Designing a nanobody against a putative HicB family nuclease

The target is a putative RNase H-like HicB family nuclease from Pseudomonadota: MRYPIAIELGDEEHCYGVVVPDLPGCFSSGDSIDDAITNAHEAVMLHLESYLDQGLAFPKPLPIDEHRKNPEFDGWVWAMVSVDLSQLDDNVERVNITVPKRVLRVIDEGAKRAGENRSSFLAKAGLDAARVALEAAIK

The starting nanobody, numbered sequentially along its chain, is: QVQLVESGGGLVQPRGSLRLSCAASGFKSSSYIMSWYRQAPGKEREMVSTIIGRRGFTNYSDSVKGRFTISRDNAKNTVYLHMNSLKPEDTAVYYCNARNNSGNPWGQGTQVTVSS

All structures and effects described here are computed predictions, not measurements.

1. The first candidate carries F57L in CDR2, where the binder's Phe57 rests against target Val19, Phe27, Glu72, Phe73 and Trp76. The replacement is predicted to be very harmful, and the starting sequence remains the working design. No reliable binding arrangement emerges, perhaps because leucine cannot cover this largely aromatic patch as a flat ring does.

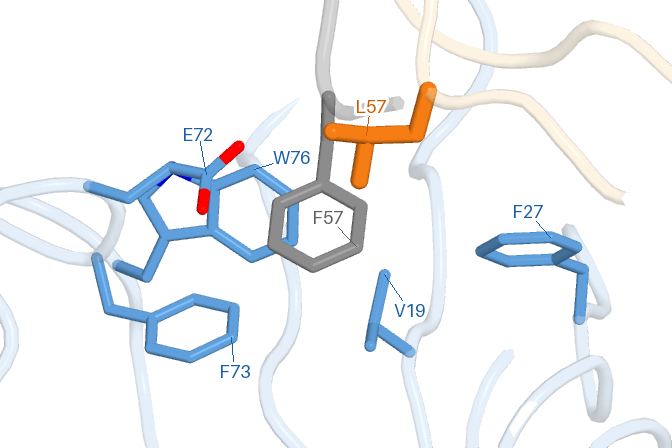
F57L is shown with the old side chain in gray, the new one in orange, and target Val19, Phe27, Glu72, Phe73 and Trp76 in blue. The close-ups each come from a single predicted structure, whose polar contacts are dashed; the discussion ignores those that don't recur across predictions.

2. S30F changes a CDR1 serine that only grazes target Glu13, His14 and Cys15. The calculation strongly disfavors it, so serine stays. The binder can no longer be placed with confidence, which suggests there is little room for a bulky ring beside this target loop.

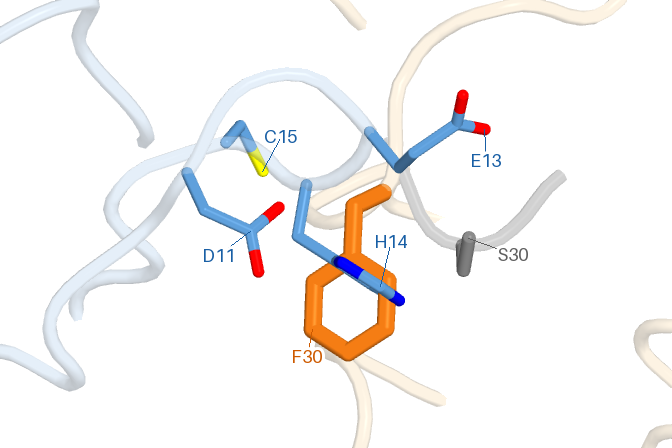
S30F is overlaid on the earlier pose beside target Asp11, Glu13, His14 and Cys15.

3. R54K alters a CDR2 arginine that lies against target His14 and hydrogen-bonds through its backbone to target Glu8. This is predicted to be helpful, and Lys54 enters the working design. Lysine keeps both contacts and adds a salt bridge to target Asp11, a charge pairing that may explain the gain in this setting.

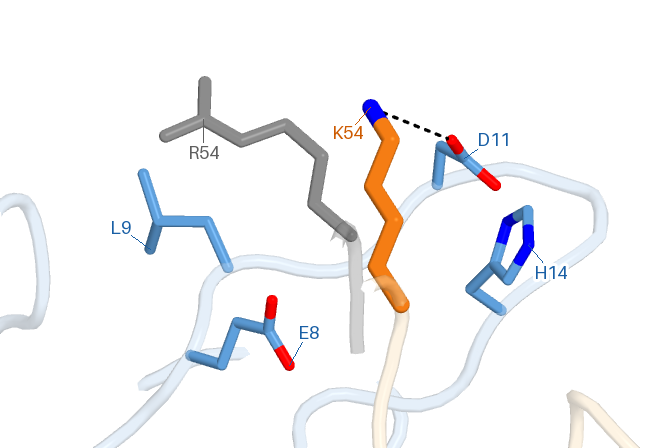
R54K is shown with target Glu8, Leu9, Asp11 and His14.

4. S30G removes the side chain of binder Ser30, which in the working design hydrogen-bonds to the backbone of target Glu13, touches His14 and pairs backbone to backbone with Cys15. The calculation favors the replacement, and it is carried forward. Gly30 retains only the Cys15 bond. Elsewhere, binder Lys54 settles against target Asp11 and framework Asn74 gains a hydrogen bond to target His14, while binder Lys28 loses its salt bridge to target Glu13. Glycine's small size and flexibility may let the surrounding residues fit the target loop better.

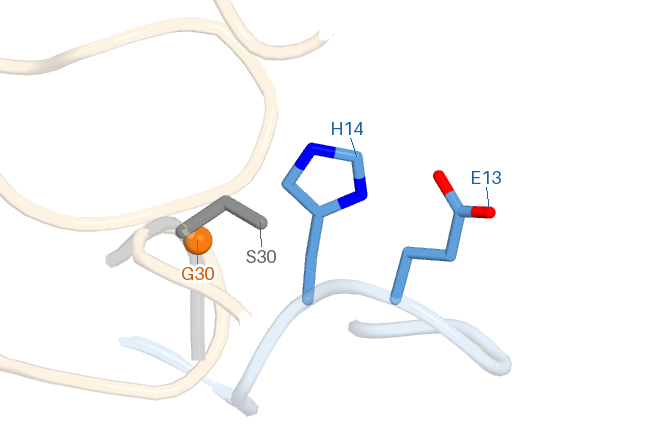
S30G is shown beside target Glu13 and His14.

5. N100E replaces a CDR3 asparagine that just brushes target Ser29. The candidate is strongly disfavored and is set aside. It yields no dependable model of the complex, and so light an original contact does not explain the loss, though added negative charge may suit this acidic surface poorly.

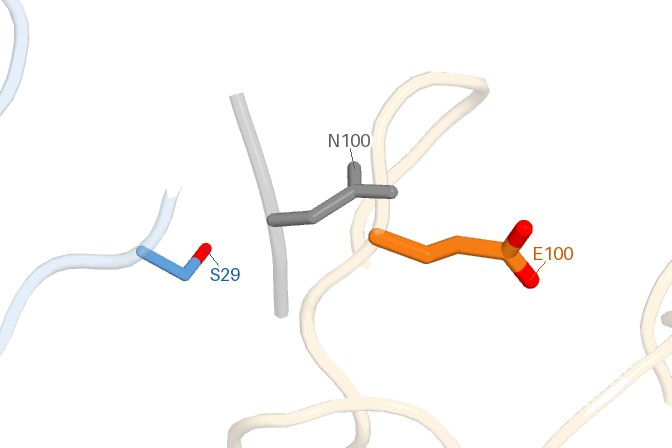
N100E is overlaid on the earlier pose near target Ser29.

6. G30P and S31H come together in CDR1, where Gly30 bonds to the backbone of target Cys15 and Ser31 to that of target Glu13. The pair is predicted to be very harmful, and neither is kept. The binder's position becomes uncertain. Proline restricts the backbone and lacks an amide hydrogen, while histidine is bulkier than serine, so either could be responsible.

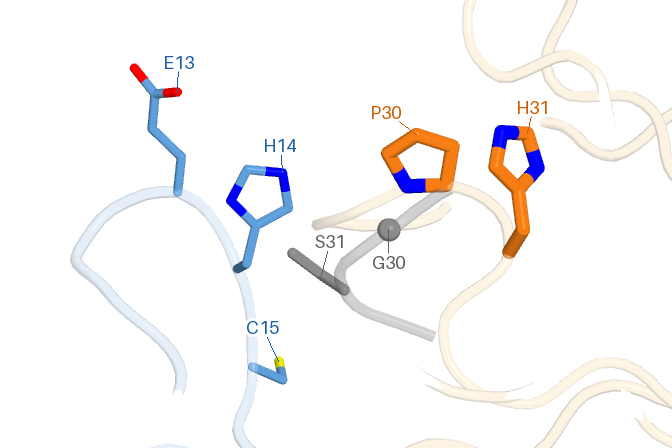
G30P and S31H are shown with target Glu13, His14 and Cys15.

7. K54H exchanges the binder lysine that bonds through its backbone to target Glu8, leans on Asp11 and His14, and forms a salt bridge with Asp11. The calculation disfavors it by a wide margin, and Lys54 stays. Histidine keeps the backbone bond and touches target Glu8 and His14, but loses Asp11. A shorter, mostly neutral side chain is probably a poor partner for this acidic loop.

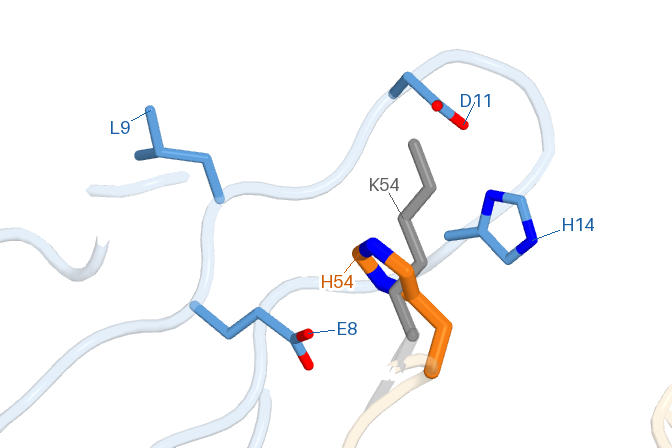
K54H is shown with target Glu8, Leu9, Asp11 and His14.

8. S31A removes the hydroxyl of binder Ser31, a residue that hydrogen-bonds to the backbone of target Glu13. The predicted harm is large, so the working design is unchanged. No trustworthy arrangement is found, which suggests that position 31 needs a side chain able to bond to the target's backbone.

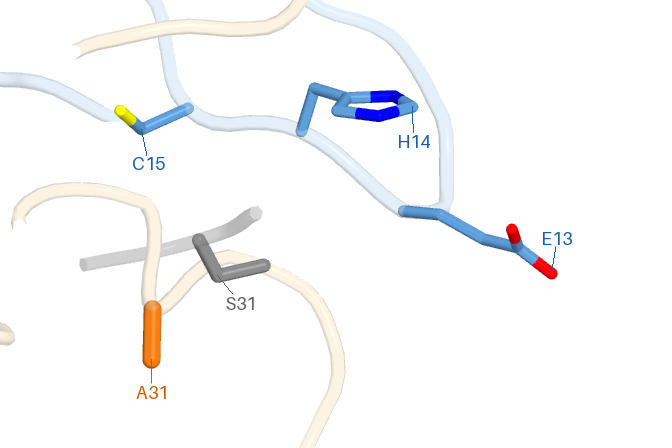
S31A is overlaid on the earlier pose beside target Glu13, His14 and Cys15.

9. R55Y replaces a CDR2 arginine that meets target Glu8 through a backbone hydrogen bond, close packing and a salt bridge, and also bonds to the backbones of target Glu72 and Asp74. It is strongly disfavored, and Arg55 is retained. Tyrosine preserves only the backbone bond to Glu8, and binder Asn74 loses its bond to target His14. A neutral, rigid ring apparently cannot stand in for arginine's charge and hydrogen-bond donors.

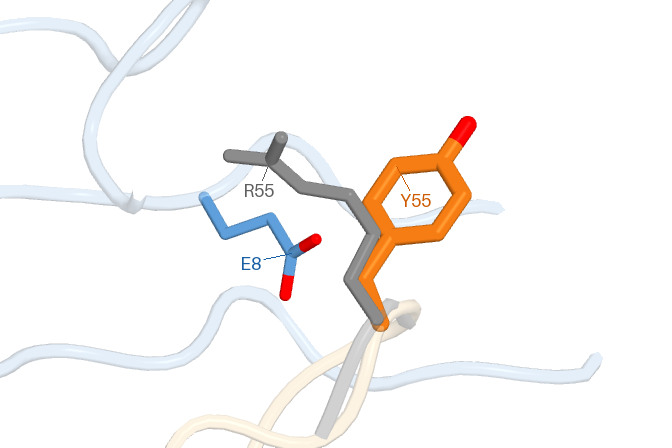
R55Y is shown near target Glu8, with the old binder overlaid on the new pose.

10. This candidate combines K54Y with N101K. Binder Lys54 contacts target Glu8, Asp11 and His14, while Asn101 in CDR3 sits against and hydrogen-bonds to Asn39 on a target helix. Together the replacements are predicted to be very harmful, and both are dropped. Tyr54 contacts Glu8 and His14 but loses Asp11, and Lys101 trades Asn39 for a salt bridge with target Asp35. The resemblance to K54H casts suspicion on the tyrosine, but the two effects cannot be separated.

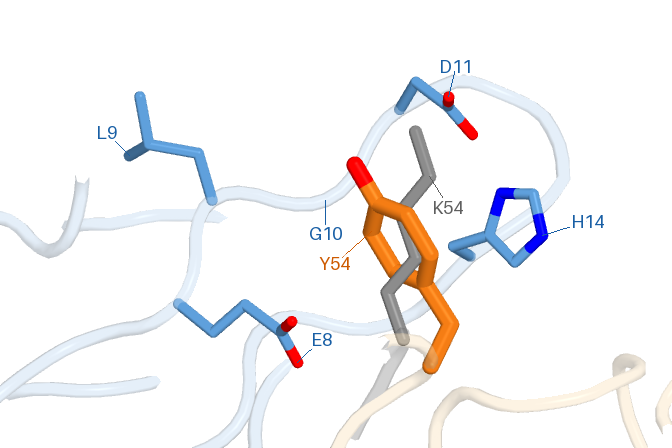
K54Y is shown with target Glu8, Leu9, Gly10, Asp11 and His14.

11. G30D and N101Q alter the binder glycine paired with target Cys15 and the binder asparagine bonded to target Asn39. The calculation heavily disfavors the combination, leaving the working design as it is. The modelled complex is too uncertain to interpret. Aspartate might be repelled by the acidic target loop, or glutamine might be too long for the Asn39 contact.

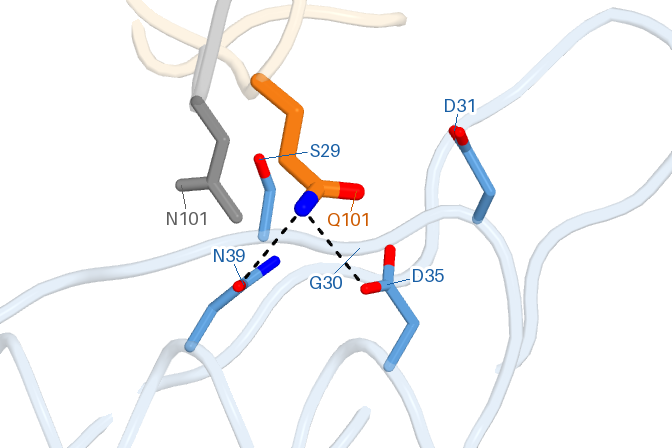
N101Q is shown with the target's Ser29, Gly30, Asp31, Asp35 and Asn39.

12. K28A is paired with N101I. Lys28 in CDR1 makes only glancing contact with target Glu13, while binder Asn101 hydrogen-bonds to target Asn39. The pair is predicted to do great harm and is discarded. No clear binding position results. Losing a positive charge near Glu13 or a polar partner for Asn39 could each matter.

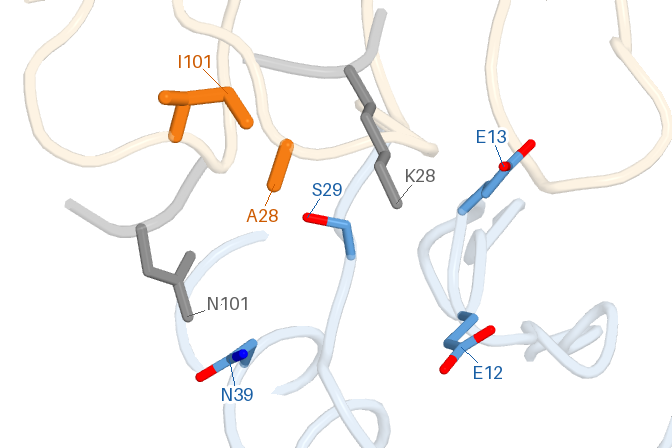
K28A and N101I are overlaid on the earlier pose with target Glu12, Glu13, Ser29 and Asn39.

13. S31K and F57Y change the binder serine bonded to the backbone of target Glu13 and the binder ring lying on target Val19, Phe27, Glu72, Phe73 and Trp76. The pair is favored by the calculation, and both join the working design. Lys31 bonds to the backbone of target Asp11 and lies along Glu13 and His14, Tyr57 keeps the same neighbors, and binder Lys28 regains its salt bridge to target Glu13. A positive hydrogen-bond donor plausibly suits the acidic loop while tyrosine preserves the aromatic fit, but neither replacement can be credited alone.

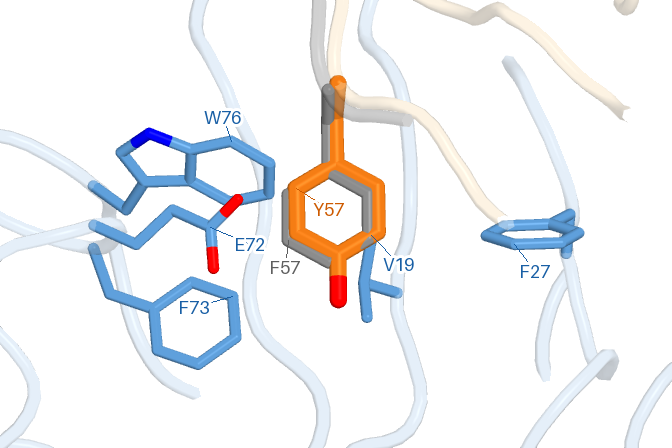
F57Y is shown with target Val19, Phe27, Glu72, Phe73 and Trp76.

14. N101H replaces the binder asparagine that touches and hydrogen-bonds to target Asn39. It is predicted to be harmless but brings no clear gain, so Asn101 stays. Histidine makes the same contacts, probably because a ring nitrogen can take over the role of the amide.

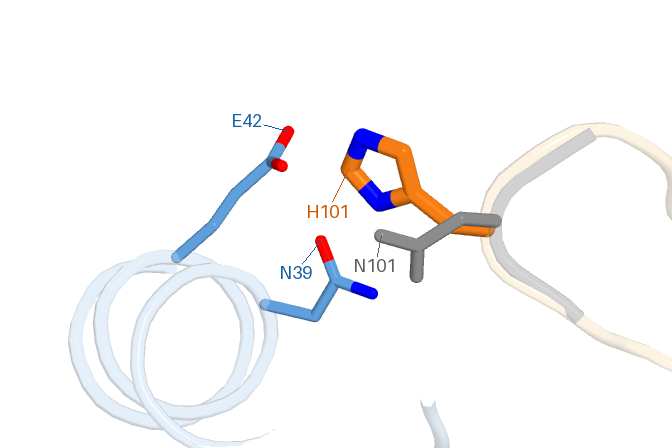
N101H is shown near target Asn39 and Glu42, with the old binder overlaid on the new pose.

15. K54R restores arginine where the binder's lysine has a backbone bond to target Glu8, a salt bridge to Asp11 and contact with His14. The calculation is essentially neutral, and Lys54 remains. Arginine keeps the Glu8 and His14 contacts, touches Asp11 without a salt bridge, and bonds to the backbone of target Leu9. These new contacts may offset the lost bridge, so lysine's earlier advantage seems to depend on the surrounding sequence.

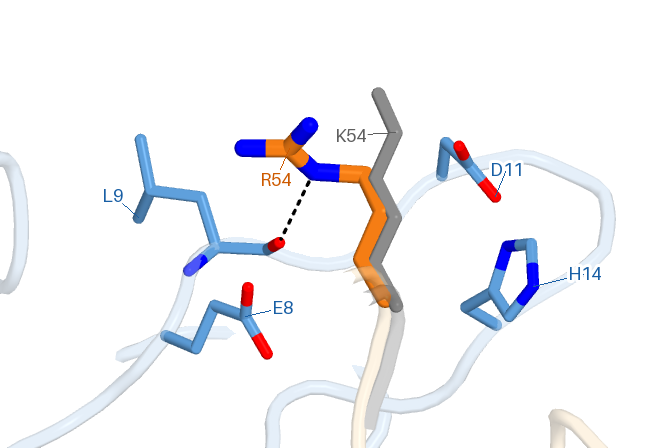
K54R is shown with target Glu8, Leu9, Asp11 and His14.

The best design overall is candidate 13, which carries S30G, S31K, R54K and F57Y. The calculation strongly favors it over the start and models its interface with confidence. Its sequence is: QVQLVESGGGLVQPRGSLRLSCAASGFKSGKYIMSWYRQAPGKEREMVSTIIGKRGYTNYSDSVKGRFTISRDNAKNTVYLHMNSLKPEDTAVYYCNARNNSGNPWGQGTQVTVSS

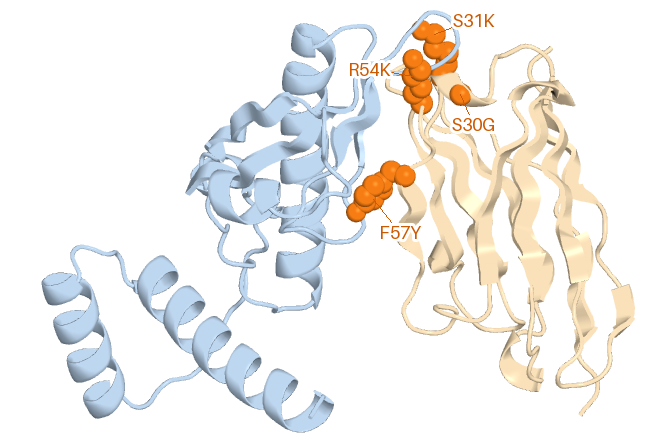
The final complex is shown with the target in pale blue, the binder in pale orange and the side chains that differ from the start as orange spheres.

The predictions favor a binder that covers the target's hydrophobic patch around Phe27. Binder Ile33, Thr50, Ile52 and Asn59 all contact that residue, though none is varied here. Binder position 57 calls for an aromatic ring, either phenylalanine or tyrosine, rather than leucine.

Along the target's acidic stretch from Glu8 to Cys15, the predictions favor flexible, positive side chains and hydrogen bonds to the backbone. On the binder, this means lysine or arginine at 54, arginine at 55, a donor such as serine or lysine at 31, and glycine at 30, with Lys28 and Asn74 adding contacts. At binder position 101, asparagine or histidine supplies the hydrogen bond to target Asn39.

The single replacements argue against a bulky ring at binder position 30, alanine at 31, histidine at 54, tyrosine at 55 and glutamate at 100. Alanine at 28, proline or aspartate at 30, histidine at 31, tyrosine at 54, and lysine, glutamine or isoleucine at 101 appear only in disfavored pairs, so the case against each is less certain.